Scientist: How does a nanobody grip a site rich in glycine, alanine and methionine, where much of the polar chemistry on offer is backbone? The target is a bacterial NAD(P)-binding domain-containing protein.

Target sequence: MTSTRTAIVLGASGSVGTALIRALLHDEGFGTVITLSRRSLPEVVTMARAAGRTLVEKLVPDMQPESLTAATLEAARETPGELEGFSVLGIGAGTAKLTIDEHRAVDVALNEAFARGLRDSGKVQHLAFMSAVAADATASTSGSGAAGMARYNRVKGESEQAVRASGPAVVSVFRPAMIMGSQHTPWILGITLPLFGFLTPAKYKSIHVDQIAKAMIATARKHPASSATYHYPEMMDLIANDRR

Starting nanobody: QVQLVESGGGVVQTGDSLMLSCTVSGHDLSFSIVGWFRQTPRKQREFVAAIFWFDGNTIYGNSVKGRFTVSRDNAKNMVYLRMNSLKPEDTAVYFCAVAFLFNNVVEEVETYAYWGQGTQVTVSS

Predicted structure:
Amino acid sequence: MTSTRTAIVLGASGSVGTALIRALLHDEGFGTVITLSRRSLPEVVTMARAAGRTLVEKLVPDMQPESLTAATLEAARETPGELEGFSVLGIGAGTAKLTIDEHRAVDVALNEAFARGLRDSGKVQHLAFMSAVAADATASTSGSGAAGMARYNRVKGESEQAVRASGPAVVSVFRPAMIMGSQHTPWILGITLPLFGFLTPAKYKSIHVDQIAKAMIATARKHPASSATYHYPEMMDLIANDRR
Amino acid sequence: QVQLVESGGGVVQTGDSLMLSCTVSGHDLSFSIVGWFRQTPRKQREFVAAIFWFDGNTIYGNSVKGRFTVSRDNAKNMVYLRMNSLKPEDTAVYFCAVAFLFNNVVEEVETYAYWGQGTQVTVSS
């Protein structure tokens, strides 16, 4: 008999996080979902009750790296069976109003702390980690607004390096570009392809929160032997192959 | 340095159509999203529609789906919001906004770094 797997999730409060939790609660391979958050998430609690699934909310009120590592380690050690790690934590558009170090405090330090707790538990072999399409740890540290894209990409690249260095042996990195929310439907018939569709790399295509969630879960289901990076085309391949 | 200017607002009757325009200046839009939001005095800004410059995808808020259409003119760096079958509930100040950063959810106000001053649309009963 296969033991029920447990998902342990950082970043559940955001739109991608909510979509991920919803998908996990409806996946028969996951009997328990653990969230790490500053405060209780009523929407997530309601979803778990409606799905008849076990949700464990591990609260970290101060959300400091040391507290997060300890809470992650405790949650993993207290949970029997195989665990899969997921993080979608990050600061998005708000980064324009922050210093690079304030951005690092969330995207790098907290994700590293989570990854370390997963590794130190000895119970998590795989972390699925959401980054961004142009993550680059060598990018410029200056700029804001449109010019600040390099700085944003720098911090996302640093977060990838930190979770790889401190986390479980296998880290799957997901690099979406622009993201569409789950409560709005794309207008599929608004097609005009006059000039630039052929010249723009597929990795910059927009993606739904539900597609990101499905790709991350598909990777956890595959039990990959090695770390890899997934852009839009690779995420679509994961989703398509998972249905086979 | 990025500037957005809305135009085309006004007073119309229930059932009328109206087209808003937004001119975006100061930056290349190739990897950006231009969104439309609206605000009434009692409420926070509500997502109306957005267009992804990169792949041409559009997305609409549930209250306007089927009635509103967002489109663009690449050569002029302009975005349009065509509003059909207007209702008194559509009365609001309409804002255009632009976002440049990846890994952001397009329906969220916080995603957008730059905003226009807004244009009033009033729909009479």
């Amino acid at each position: 008999m296969t033991s029920t797997r447990t998902a342990i999730v950082l970043g559940a409060s955001g739109s991608v996080g909510t979509a991920l939790i919803r998908a996990l609660l409806h996946d028969e391979g996951f009997g328990t979902v653990i969230t790490l958050s500053r405060r209780s998430l009523p929407e997530v609690v309601t979803m778990a009750r409606a799905a008849g699934r076990t949700l464990v909310e591990k609260l970290v009120p101060d959300m400091q790296p040391e507290s997060l590592t300890a809470a992650t380690l405790e949650a993993a050690r207290e949970t029997p069976g195989e665990l899969e790690g997921f993080s979608v934590l990050g600061i998005g558009a708000g980064t324009a109003k922050l210093t690079i170090d304030e951005h690092r405090a969330v995207d790098v330090a907290l994700n590293e702390a989570f990854a370390r707790g997963l590794r130190d538990s000895g119970k998590v072999q795989h972390l699925a980690f959401m980054s961004a399409v142009a993550a680059d740890a060598t990018a410029s540290t200056s700029g804001s607004g449109a010019a600040g894209m390099a700085r944003y990409n720098r911090v996302k690249g640093e977060s990838e390096q930190a979770v790889r260095a401190s986390g479980p042996a296998v880290v799957s990195v997901f690099r979406p570009a622009m993201i569409m929310g789950s409560q709005h439907t794309p207008w599929i018939l608004g097609i005009t392809l006059p000039l630039f569709g052929f010249l723009t790399p597929a990795k910059y295509k927009s993606i739904h929160v539900d597609q990101i969630a499905k790709a991350m879960i598909a990777t956890a289901r595959k039990h990959p032997a090695s770390s890899a990076t997934y852009h839009y085309p690779e995420m679509m391949d994961l989703i398509a192959n998972d249905r086979r | 340095q990025v500037q957005l200017v809305e135009s085309g607002g006004g007073v119309v009757q229930t059932g009328d159509s109206l087209m808003l325009s937004c001119t975006v200046s100061g930056h290349d839009l190739s990897f950006s999203i231009v969104g439309w939001f609206r605000q009434t005095p009692r409420k926070q800004r509500e997502f109306v529609a957005a267009i992804f410059w990169f792949d041409g995808n559009t997305i609409y808020g549930n209250s306007v789906k089927g009635r509103f259409t967002v489109s663009r003119d690449n050569a002029k760096n302009m975005v349009y919001l065509r509003m059909n079958s207007l209702k008194p509930e559509d009365t609001a100040v309409y804002f255009c906004a632009v976002a440049f950063l990846f890994n952001n959810v397009v329906e969220e106000v916080e995603t957008y770094a730059y905003w226009g001053q807004g244009t009033q649309v009033t729909v009479s009963s």

Colleague: It has to fit nonpolar surfaces while satisfying the polar groups it buries. All structures and binding effects here are model predictions, with no assay behind them. Numbering is sequential along each chain, with no antibody scheme.

Scientist: Briefly, what does N103→Y in the binder's CDR3 do to binding?

Colleague: It is predicted to impair it. N103 hydrogen-bonds to the backbone of target S131, touches A132 and pairs backbones with A177. With tyrosine the model cannot place the binder reliably, perhaps because the ring is too bulky.

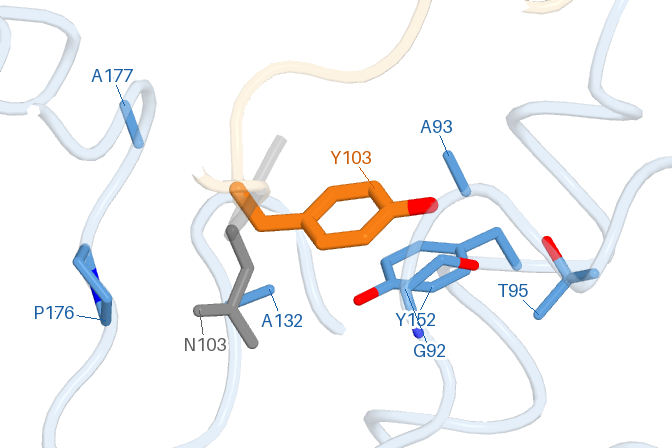
N103→Y near target A132, Y152 and A177, with the old side chain gray, the new one orange and target residues blue. The close-ups each come from a single predicted structure, whose polar contacts are dashed; the discussion ignores those that don't recur across predictions.

Scientist: Would G56→S in CDR2 disrupt binding?

Colleague: No, predicted binding looks undisturbed. Glycine only grazes target G190, and serine finds no lasting partner. We keep the starting design.

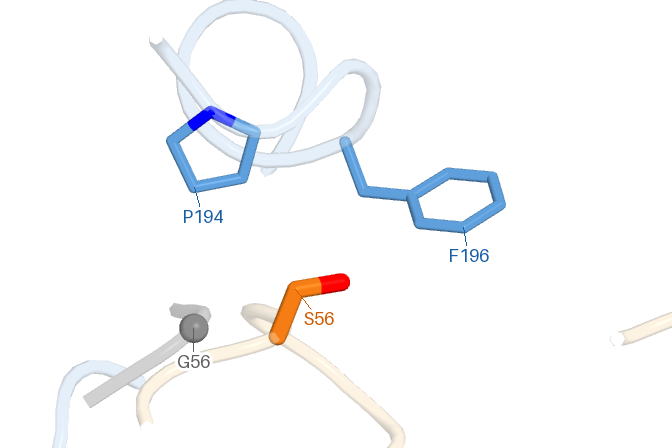
G56→S with target P194 and F196.

Scientist: What is S32→A/L101→A/N104→H, spanning CDR1 and CDR3, likely to do?

Colleague: Likely enhance binding, making this the running best. Position 32 has no stable contact either way, and A101 touches target Y152 as leucine does. N104 hydrogen-bonds to the backbone of target A93 and I179, whereas histidine bonds to that of G90 and G92 and rests against I91. The binder shifts, bringing its V105 against target M180 and G181, while its N103 trades the A177 bond for one to Y152. No single substitution can take the credit.

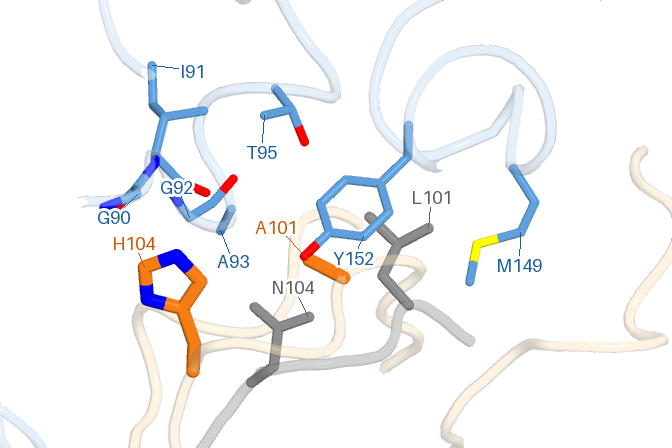
N104→H and L101→A with target G90, I91, G92 and Y152.

Scientist: Could V106→S in CDR3 strengthen binding?

Colleague: No, it likely reduces it. Serine keeps the backbone pairing with target I179 but loses valine's contact with M178, and the binder shifts. A small hydroxyl is presumably a poor partner for methionine's nonpolar side chain.

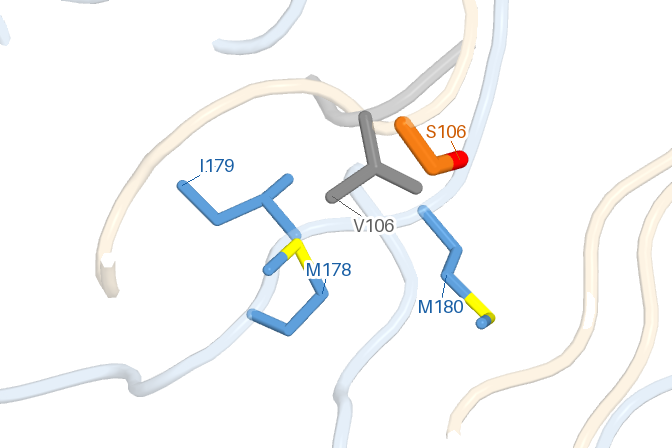
V106→S with target M178, I179 and M180.

Scientist: Is it true that E107→V, next door, binds more poorly than the running best?

Colleague: Yes, far more poorly in the prediction. Glutamate hydrogen-bonds to the backbone of target G181, which valine's side chain cannot do, and no dependable binding arrangement emerges.

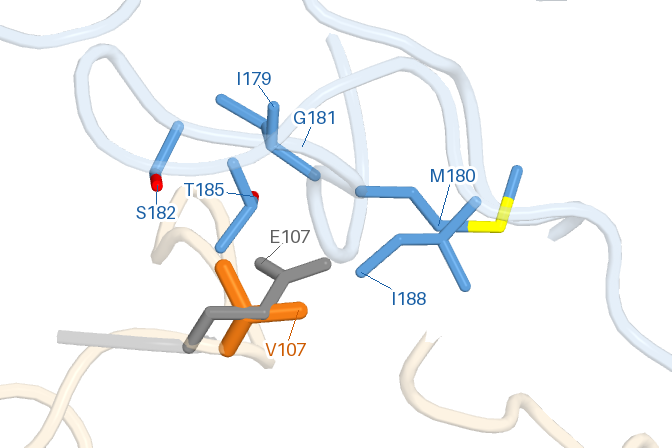
E107→V with target M180, G181 and S182.

Scientist: After V106→Y, does binding go down?

Colleague: Yes, predicted binding falls sharply, and the binder's placement becomes uncertain. Taken with the serine result, this suggests that the space beside target M178 suits a compact hydrophobic group that leaves room for the backbone pairing with I179.

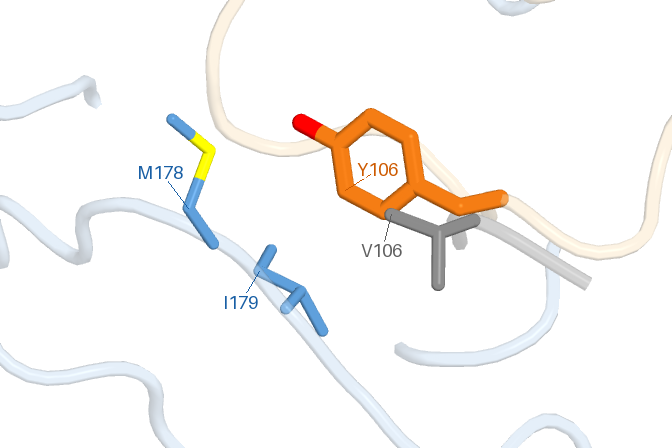
V106→Y with target M178 and I179.

Scientist: And F31→Y/F102→M/Y112→I, in CDR1 and CDR3?

Colleague: Predicted binding is severely impaired. In the running best, F31 lies against target Y204, F102 against V133 and A177, and Y112 brushes A93. The variant yields no trustworthy complex. Losing the F102 ring may matter, but this trial cannot separate the substitutions.

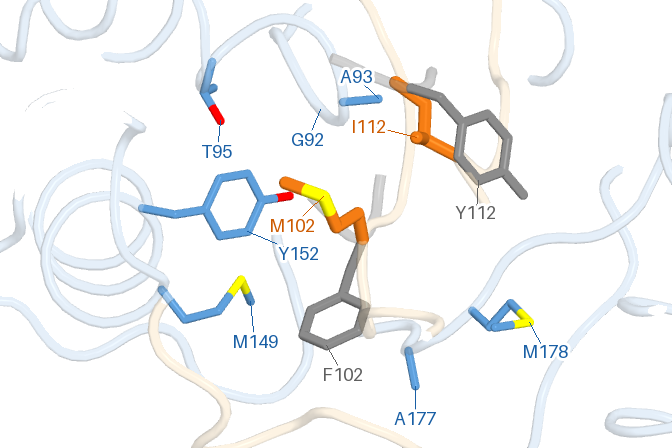
F102→M and Y112→I with target A93, Y152 and A177.

Scientist: Would F100→L in CDR3 disrupt binding?

Colleague: No, it is expected to stay about level. Phenylalanine touches target A147 and M149, while leucine touches A96 instead. One nonpolar contact seems to make up for another, and we keep F100.

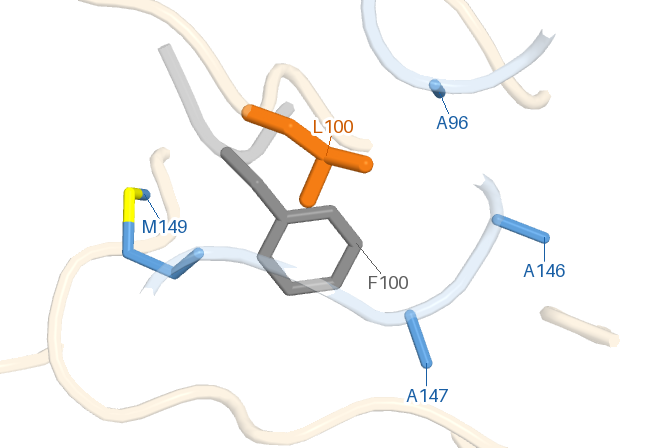
F100→L with target A96, A147 and M149.

Scientist: What is T111→F, further along CDR3, likely to do?

Colleague: Likely enhance binding, so it joins the running best. Both side chains only skim target A93, and binder H104 loses its bond to target G90. The contacts do not explain the gain.

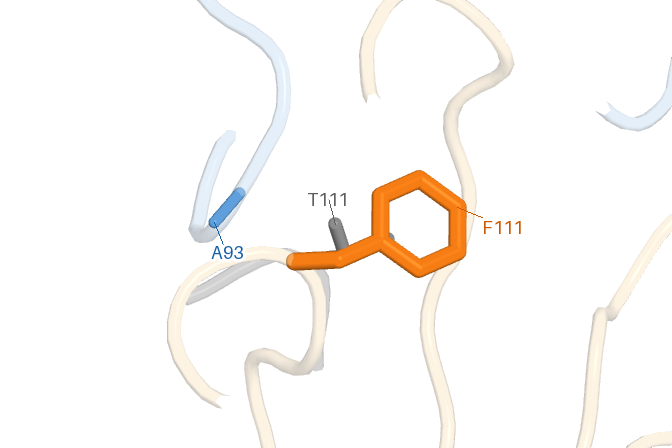
T111→F with target A93.

Scientist: Could T58→Q in CDR2 boost binding?

Colleague: No, it likely stays level. Threonine makes glancing contact with target I191 and T192, and glutamine holds on to nothing consistently. The position appears peripheral, and T58 stays.

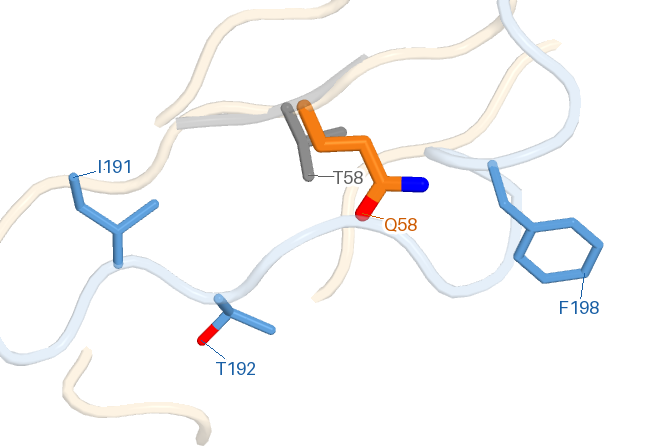
T58→Q with target I191, T192 and F198.

Scientist: Does N57→Y, beside it, bind more poorly than the running best?

Colleague: No, it is predicted to bind more strongly and is carried forward. Asparagine hydrogen-bonds to target S206, whereas tyrosine lies across M178, M180 and S206. Covering the methionines with a ring plausibly outweighs the lost bond. Elsewhere, binder D28 pairs backbones with target G145, and H104 replaces E108 in hydrogen-bonding to target S15.

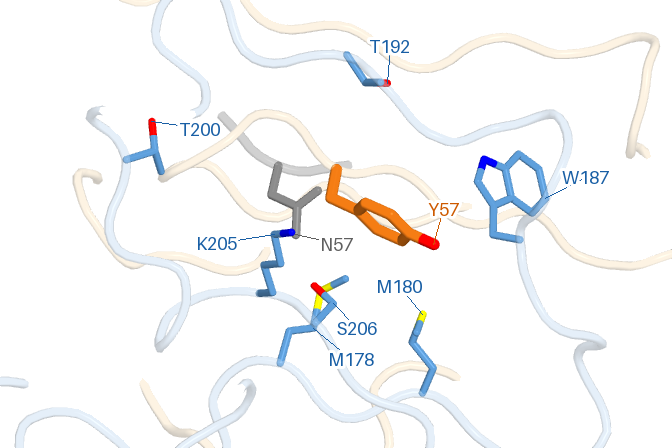
N57→Y with target M178, M180 and S206.

Scientist: After V105→I in CDR3, does binding go down?

Colleague: No, modelled binding goes up, giving a new running best. Both residues hydrogen-bond through their backbone to target S15 and nestle among S15, M180, G181 and V209. With the partners unchanged, I infer that the extra carbon fills the space better.

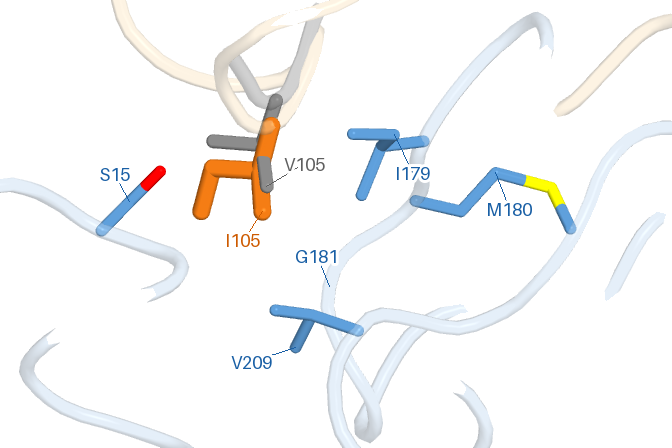
V105→I with target S15, M180, G181 and V209.

Scientist: Briefly, F52→D in CDR2?

Colleague: It greatly impairs predicted binding. The phenylalanine sits against target A177, M178 and Y204, and with aspartate the model finds no convincing fit. The substitution probably strips away nonpolar contact while putting a charge in a greasy patch.

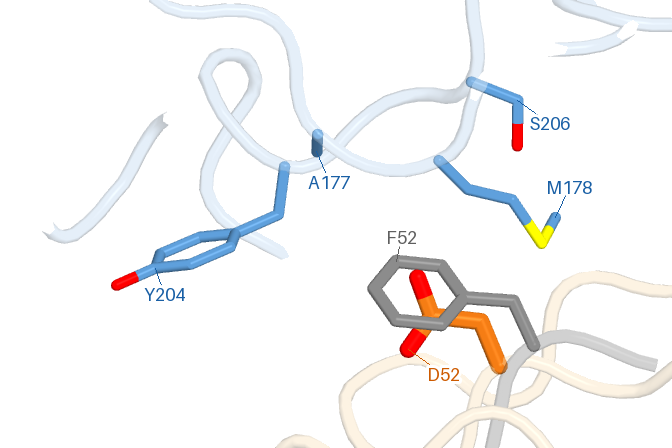
F52→D with target A177, M178 and Y204.

Scientist: Would Y114→W in CDR3 disrupt binding?

Colleague: No, computed binding is about the same. Tyrosine touches target A96 and tryptophan the neighboring K97, while binder F52 loses contact with target A177. The larger ring brings no evident advantage along this helix, so Y114 stays.

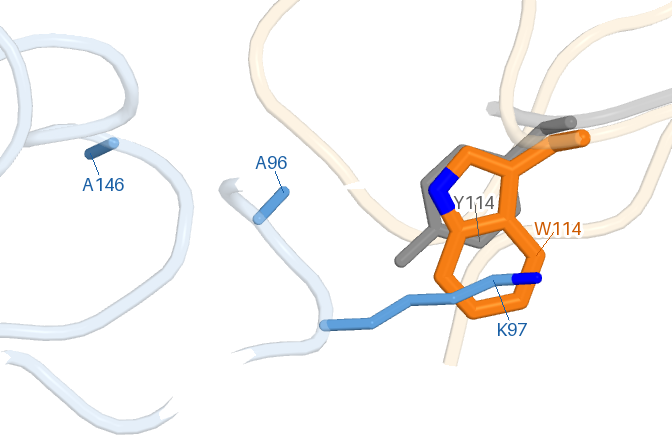
Y114→W with target A96, K97 and A146.

Scientist: What is F102→R/H104→D/I105→G, all in CDR3, likely to do?

Colleague: Likely diminish binding drastically. In the running best, F102 contacts target A132, V133, M149 and A177, H104 hydrogen-bonds to S15, and I105 reaches M180 and V209. The variant cannot be positioned with any assurance. Adding charges while removing hydrophobic bulk is a plausible cause, though no one substitution can be blamed.

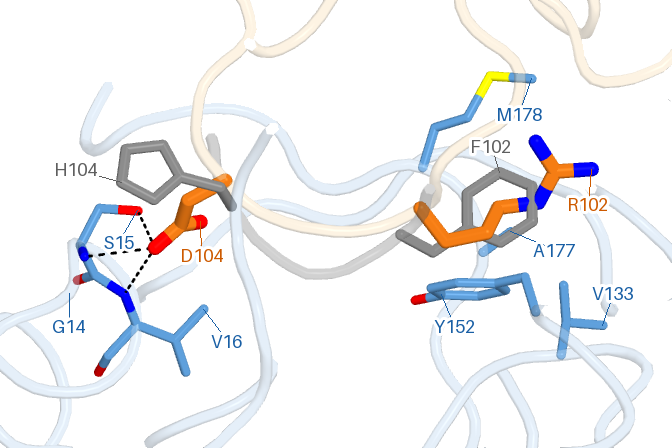
F102→R and H104→D with target S15, V133, Y152 and A177.

Scientist: Could E107→M in CDR3 strengthen binding?

Colleague: No, it likely reduces it greatly, leaving the binding geometry unresolved. Glutamate here leans on target M180 and hydrogen-bonds to the G181 backbone. Methionine has similar reach but no carboxylate. Since valine also fares badly, that polar bond is probably what counts.

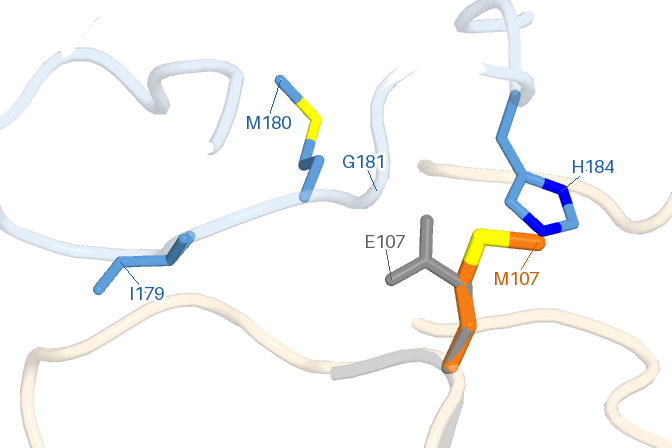
E107→M, laid onto the earlier design's pose, with target M180, G181 and H184.

Scientist: Which design comes out best overall?

Colleague: The one carrying S32→A/N57→Y/L101→A/N104→H/V105→I/T111→F. It is predicted to bind far better than the start, and the model is confident of its interface.

Final nanobody: QVQLVESGGGVVQTGDSLMLSCTVSGHDLSFAIVGWFRQTPRKQREFVAAIFWFDGYTIYGNSVKGRFTVSRDNAKNMVYLRMNSLKPEDTAVYFCAVAFAFNHIVEEVEFYAYWGQGTQVTVSS

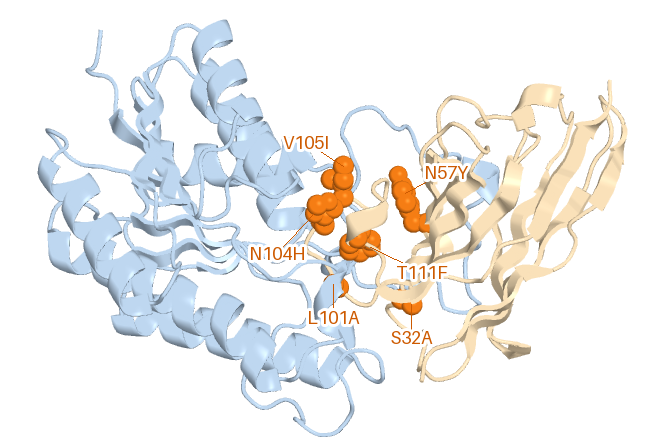
The whole final complex, with the target pale blue, the binder pale orange and side chains that differ from the start as orange spheres.

Scientist: So what does this target want from a binder?

Colleague: The predictions favor nonpolar cover and precise hydrogen bonds along the target loop from A177 to G181. On the binder, that means aromatic rings at 52 and 57 around target M178, isoleucine at 105 toward M180 and V209, and a compact hydrophobe at 106, whose backbone pairs with I179. Glutamate at 107 supplies the bond to G181, and the small, polar N103 is preferred to tyrosine. F102 and H104 are well placed, though neither is tested alone, and F111 helps for unclear reasons. Positions 56, 58, 100 and 114 tolerate the substitutions tried. The predictions argue against charge at 52, serine or a large ring at 106, and nonpolar replacements for E107.